# Nanobody mutations against DNA polymerase III subunit chi

The starting design was a 114-residue nanobody with no reliably predicted way of sitting on its target, the chi subunit of DNA polymerase III from Gammaproteobacteria. All structures and effects described here were computed, with each design judged at its modelled interface, and none was measured.

Target: MTRVDFYIHDSLSQLAQNILMCRITEKAWKKNHEVFIRCASEKSVKEMDDLLWGFSAESFVPHQCQGENHAAPVIIGDRLSEAIKSDLLVNLGEDVPTSVSKFQRVIEPTGYDEGSRESARARYKYYQDRGFPIFTHKITLS

Starting nanobody: QVQLQESGGGLVQAGGSLRLSCAASGSNSSFLFMGWYRQAPGKQREFVAISVNFKSDDAGSVKGRFTISRDNAKNTVYLQMNSLEPEDTAVYYCNVLEGLDLYWGQGTQVTVSA

Structure prediction before any mutation:
């Protein structure tokens, strides 16, 4: 059964949330997972690609943008396809993809503004209504 | 344990300037980002500005008036606040991300009088 992990953060900006997602992707890759990062648009794919290259001076995550052939352990794209064989999904889209259950794990951000937080609540309900095991990770410390 | 110390808040008249500082200590590794947020009475905490390894970003409501900068040698982030307006009155919080741990400061009060 696909495991869903929500990372709860209070009031992070979009850039801060994306940095958090880059770090989670790096940790997953270091644990020998193959990751598909699903973005909402081609523009977001490019932004995330740039960010993953540069988010940490101490880290170089091998990745590529989605194409016909995939050799890297981390793929960034805006749509699922049969060519995507990754075991872990990082979902930066607004909806739950119809083929989500092909993944062993799904990483879900909680949103950075009212619209994206509403979308995250809808995705949470989607998983909950369908009996997916959901785990929450609170990032805020004080 | 990461510890954050904010300073530089206070009372200022509209049109004035303040410079906030947040010094981070107790870390063995670099921070992935350092940022500023604010919370006015009766409102939700809102994003102000963030500094990451190769760029920064700020909220539209403060565009052109606030500038974030960072001194990595001192693990300190700054917020230069110019052309202050009464609506900028809030408690200002810094935060940092180390690994997957997000740390918040206790906040510093900024009050802008008309």
């Amino acid at each position: 059964m696909t495991r869903v992990d929500f990372y709860i953060h209070d009031s992070l900006s979009q850039l801060a949330q994306n940095i958090l997602m880059c770090r989670i992707t790096e940790k997953a890759w270091k644990k020998n997972h193959e990751v598909f990062i699903r973005c909402a648009s081609e523009k977001s794919v490019k932004e995330m690609d740039d960010l993953l290259w540069g988010f940490s001076a101490e880290s170089f995550v091998p990745h590529q943008c989605q194409g016909e052939n995939h050799a890297a352990p981390v793929i960034i794209g805006d749509r699922l396809s049969e060519a995507i064989k990754s075991d872990l999904l990082v979902n930066l889209g607004e909806d739950v993809p119809t083929s989500v259950s092909k993944f062993q794990r799904v990483i879900e951000p909680t949103g950075y503004d009212e619209g994206s937080r509403e979308s995250a609540r809808a995705r949470y309900k989607y998983y909950q209504d369908r009996g997916f095991p959901i785990f929450t990770h609170k990032i805020t410390l004080s | 344990q990461v510890q954050l110390q904010e300073s530089g808040g206070g009372l200022v008249q509209a049109g004035g300037s303040l410079r906030l500082s947040c010094a981070a200590s107790g870390s063995n590794s670099s921070f992935l980002f350092m940022g500023w947020y604010r919370q006015a009475p009766g409102k939700q905490r809102e994003f102000v500005a963030i500094s990451v390894n190769f760029k920064s970003d700020d909220a539209g409501s403060v565009k052109g008036r606030f500038t974030i900068s960072r001194d990595n040698a001192k693990n300190t982030v700054y917020l230069q606040m110019n052309s202050l307006e009464p609506e900028d009155t809030a408690v200002y919080y810094c935060n940092v991300l180390e690994g997957l741990d997000l740390y918040w400061g206790q906040g510093t009060q900024v009050t802008v009088s008309a």

Residues are numbered sequentially along each chain, without an antibody numbering scheme. Each step mutated the parent, meaning the best design up to that point.

## Step 1: L32E and G99V

Pairing L32E in CDR1 with G99V in CDR3 was predicted to be damaging. Neither parent nor variant had a dependable pose, so the loss could not be traced to a contact or to either mutation.

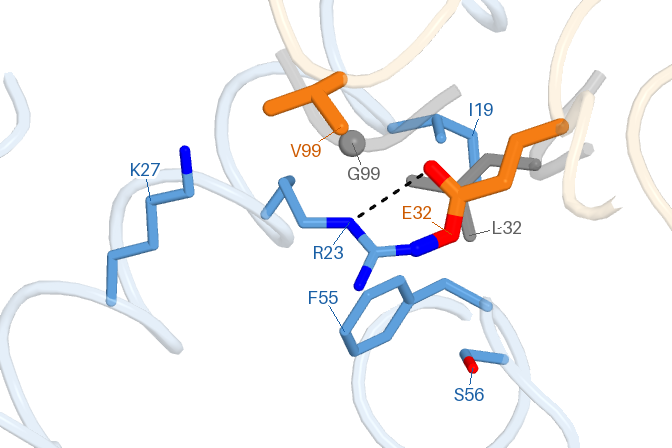
L32E and G99V near target I19, R23, K27, F55 and S56, with old side chains gray, new ones orange and target residues blue. Only one of the repeated predictions is pictured each time, with dashes for its possible hydrogen bonds; the text goes by what most predictions agree on, which may be fewer bonds.

## Step 2: K55G

K55G, which removed a long, charged side chain from CDR2, was expected to hurt. The nanobody's placement remained uncertain, leaving no contacts to explain why.

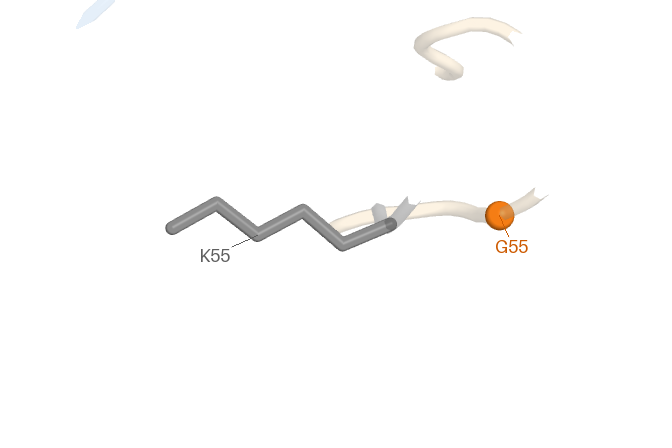
K55G with the old binder overlaid on the new pose and no target residue near enough to draw.

## Step 3: L97I

In CDR3, L97I was predicted to destabilize the complex. Isoleucine is similarly hydrophobic but branches closer to the backbone; without a trustworthy pose, the role of that difference was unclear.

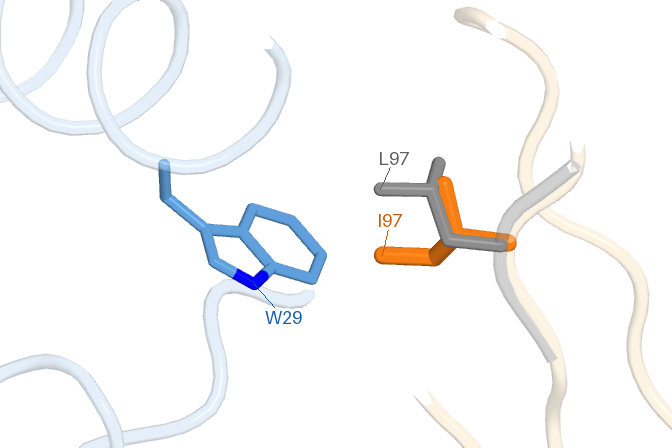
L97I near target W29, with the old binder overlaid on the new pose.

## Step 4: D101K

The CDR3 charge reversal D101K was predicted to be advantageous. The nanobody now took a defined position, with K101 grazing target I139 in the C-terminal loop. So light a touch hardly explained the gain, and removing the acid may have mattered as much as adding the lysine. D101K was carried forward.

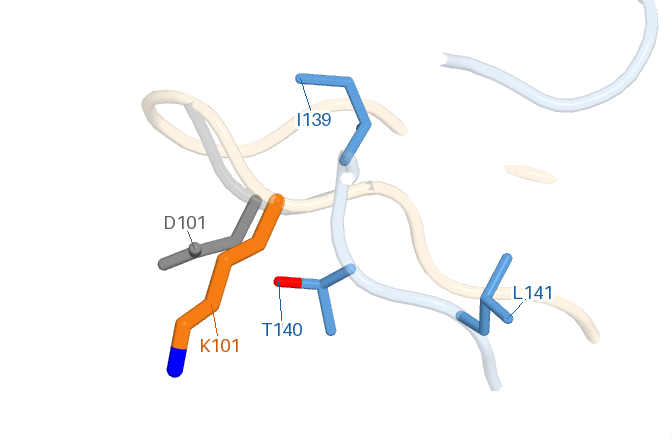
D101K beside target I139, T140 and L141.

## Step 5: L102F

L102F, at the next CDR3 position, was expected to hurt badly. The leucine had rested against target L12, whereas the phenylalanine variant lost its reliable pose. The aromatic ring was possibly too bulky for the space.

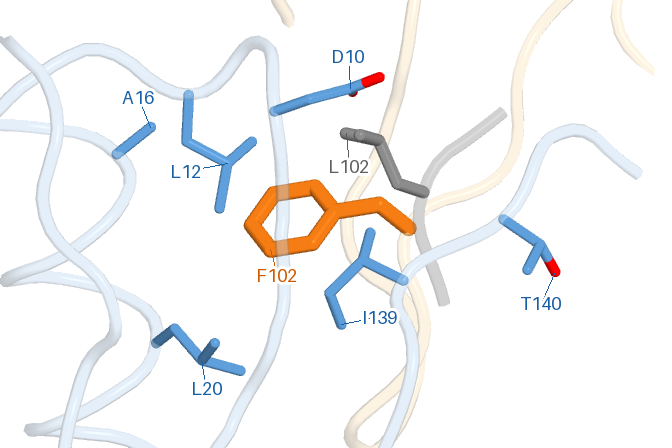
L102F among target D10, L12, A16, L20 and I139.

## Step 6: F54V

The prediction for F54V in CDR2 was that it would be tolerated. The ring had lain against target L51 and G54, and the smaller valine kept only G54. Binder L102 meanwhile reached target I139, perhaps offsetting the loss. With no net gain, the parent kept F54.

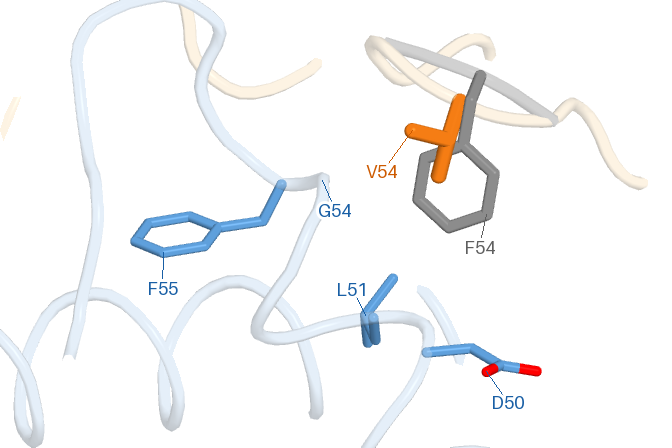
F54V near target D50, L51, G54 and F55.

## Step 7: S30T

S30T in CDR1 was also predicted to be tolerated. Both residues carry a hydroxyl, and both formed a hydrogen bond with target E58. Binder L102 again reached target I139 without an overall benefit, and the mutation was not kept.

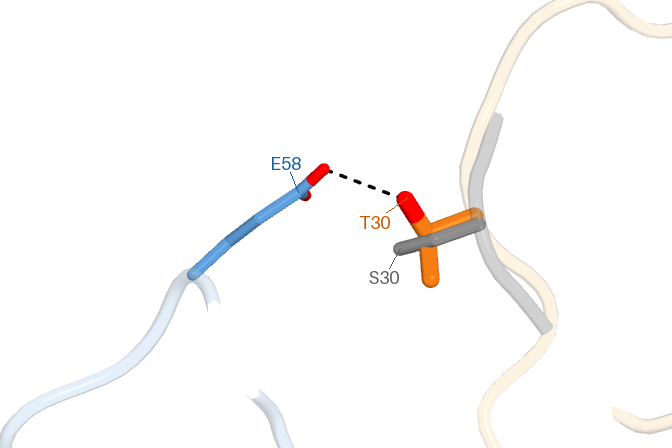
S30T beside target E58.

## Step 8: D57E and G99D

Together, D57E in CDR2 and G99D in CDR3 were predicted to stabilize the complex greatly. G99 had only brushed target R23, but D99 formed salt bridges with both R23 and K27, which lie one helical turn apart and can share a carboxylate. The longer E57 turned a glancing contact with target L15 into proper packing, and binder L102 gained target I139. The charge pairing was a plausible contributor, although the two mutations' shares could not be separated. Both entered the parent.

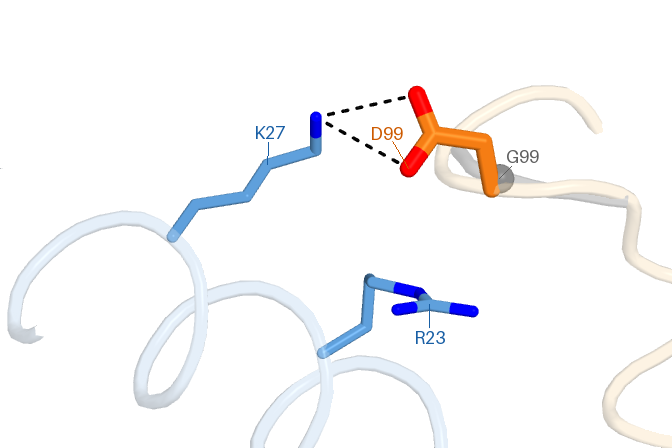
G99D facing target R23 and K27.

## Step 9: V52S and L97V

Combining V52S in CDR2 with L97V in CDR3 was predicted to be severely damaging. V52 had covered target L15 and I19, and L97 had met L20, all on one hydrophobic helical surface. The variant had no dependable pose. A polar serine and a shorter valine probably covered that surface poorly, but either could have been responsible.

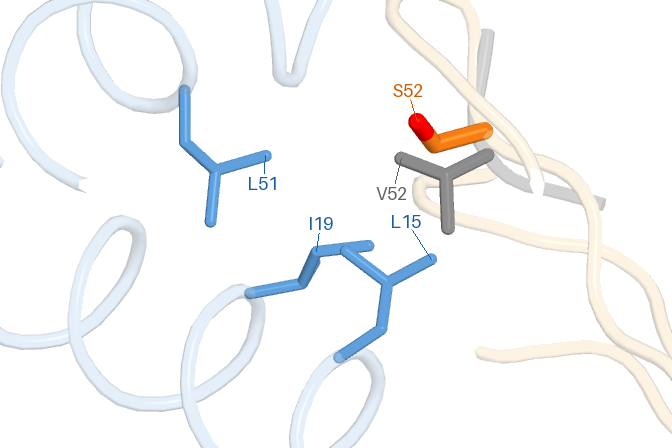
V52S near target L15, I19 and L51.

## Step 10: K55G

On this parent, the CDR2 mutation K55G was expected to help. Neither lysine nor glycine touched the target consistently. Elsewhere, binder L32 gained contact with target S56, while binder S30 lost its hydrogen bond to target E58. Glycine may have let the loops settle differently, an indirect effect that would depend on the surrounding sequence, given the opposite result in step 2. K55G was retained.

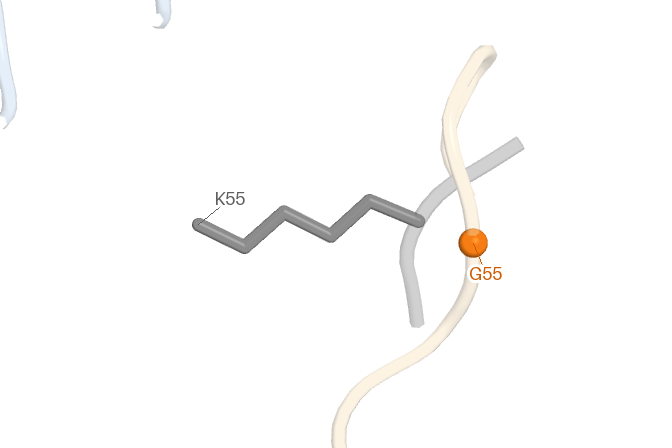
K55G, with no target residue near enough to draw.

## Step 11: D99Y

A large destabilization was predicted for D99Y in CDR3. Tyrosine lay against target R23 but gave up the salt bridges to R23 and K27. This single mutation suggested that the basic patch needed an opposite charge more than it needed bulk.

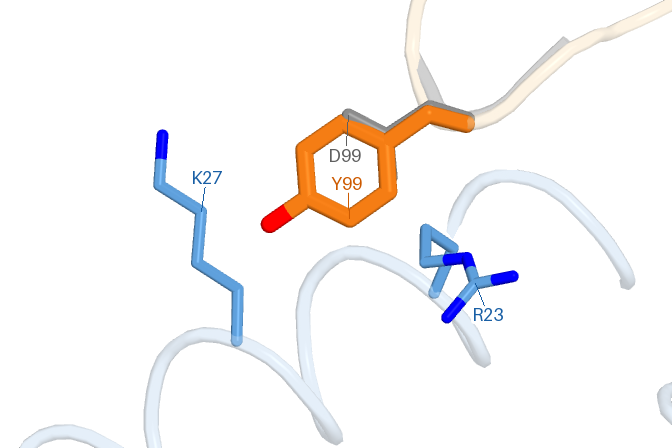
D99Y facing target R23 and K27.

## Step 12: L102F

Tried again in CDR3, L102F was predicted to be highly damaging. The parent's leucine contacted target L12 and I139, while its backbone formed hydrogen bonds with the backbones of target I139 and L141. As in step 5, phenylalanine left the pose uncertain, consistent with a ring that did not fit this junction.

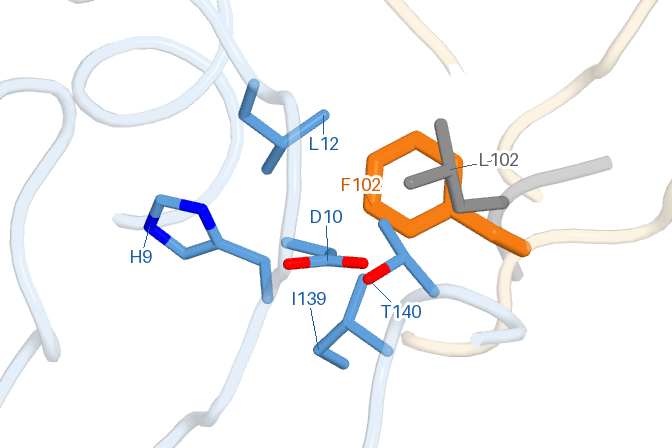
L102F among target H9, D10, L12, I139 and T140.

## Step 13: N53R

N53R in CDR2 was expected to hurt. Arginine preserved the asparagine's hydrogen bond to the backbone of target G54 and added contacts with target S56 and A57. The contacts therefore did not explain the decline, though confining a long, charged side chain may have carried a cost.

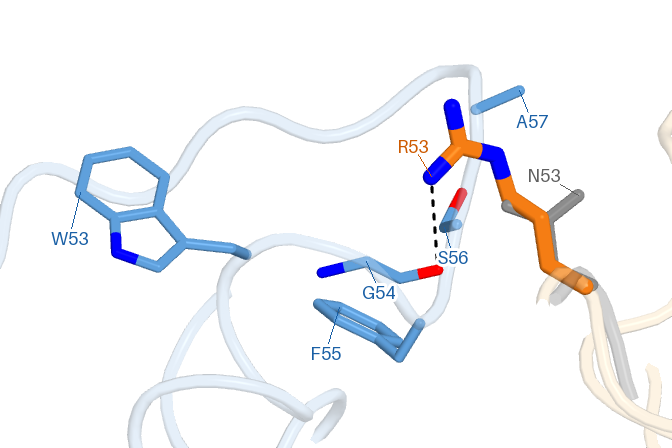
N53R near target G54, F55, S56 and A57.

## Step 14: F54V

This time, F54V in CDR2 was predicted to destabilize the complex sharply. Valine lost target L51 and only skimmed G54, and binder L32 lost target S56. In step 6, valine had held G54 and a new contact had appeared elsewhere. The ring seemingly mattered more in the present parent, where nothing compensated for its removal.

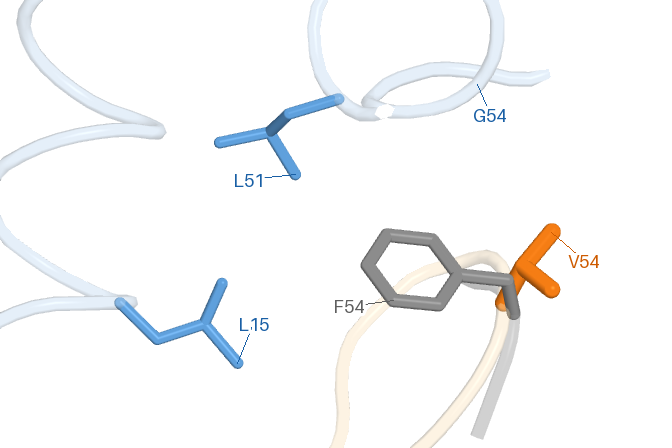
F54V near target L15, L51 and G54.

## Step 15: L100I

L100I in CDR3 was predicted to be tolerated. Leucine touched target R23, I24 and K27, while isoleucine kept R23 and K27 and traded I24 for L20. Either shape apparently suited this mix of hydrophobic residues and the aliphatic stems of basic ones. The parent kept L100.

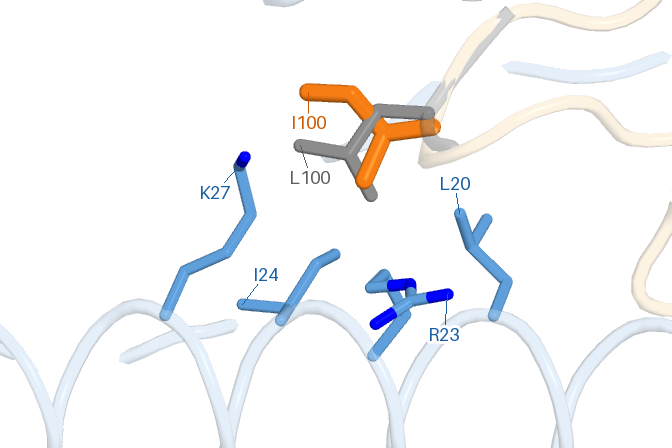
L100I against target L20, R23, I24 and K27.

## Step 16: L102V

Shortening the CDR3 leucine with L102V was expected to hurt substantially. Valine retained the contacts with target L12 and I139 and the backbone hydrogen bonds with I139 and L141, so no missing partner explained the result. Alongside L102F, it suggested a close fit that valine underfilled and phenylalanine overfilled.

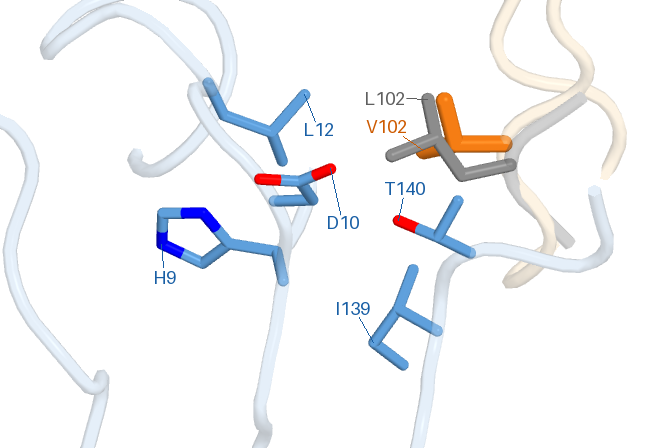
L102V among target H9, D10, L12, I139 and T140.

## The best design and what the target wants

The best design came from step 10 and carried K55G, D57E, G99D and D101K. It had a confidently modelled interface and was predicted to be far more favorable than the start.

Final nanobody: QVQLQESGGGLVQAGGSLRLSCAASGSNSSFLFMGWYRQAPGKQREFVAISVNFGSEDAGSVKGRFTISRDNAKNTVYLQMNSLEPEDTAVYYCNVLEDLKLYWGQGTQVTVSA

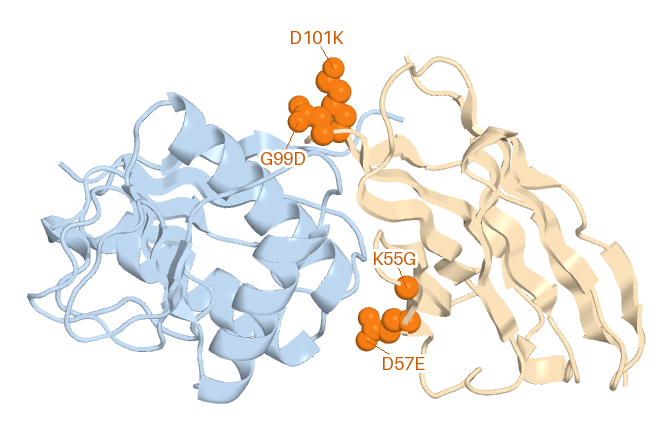
The final complex, with the target pale blue, the binder pale orange and side chains that differ from the start as orange spheres.

The predictions favored hydrophobic coverage of target L12, L15, A16, I19 and L20, supplied by binder L32, F33, I50, V52, L97 and L102. They also favored an acid at binder 99 facing target R23 and K27, with leucine or isoleucine beside it at 100.

At the target's C-terminal loop, leucine was preferred at binder 102, where it combined side-chain packing with backbone hydrogen bonds. Binder K101 and Y103 lay against target L141, and the W104 backbone bonded to target S142. Framework residues Y37, R45 and F47 met target S11 to S13, though these contacts were never tested by mutation.

In CDR2, the predictions favored asparagine at 53, phenylalanine at 54 against target L51 and G54, and, in the later parent, glycine at 55. Glutamate at 57 was supported only in combination with G99D.

The changes to avoid, by these predictions, were phenylalanine or valine at binder 102, tyrosine at 99, arginine at 53 and shrinking 52 and 97 together. Extra contacts did not guarantee a predicted gain, and K55G and F54V showed that a mutation's effect could change with its parent.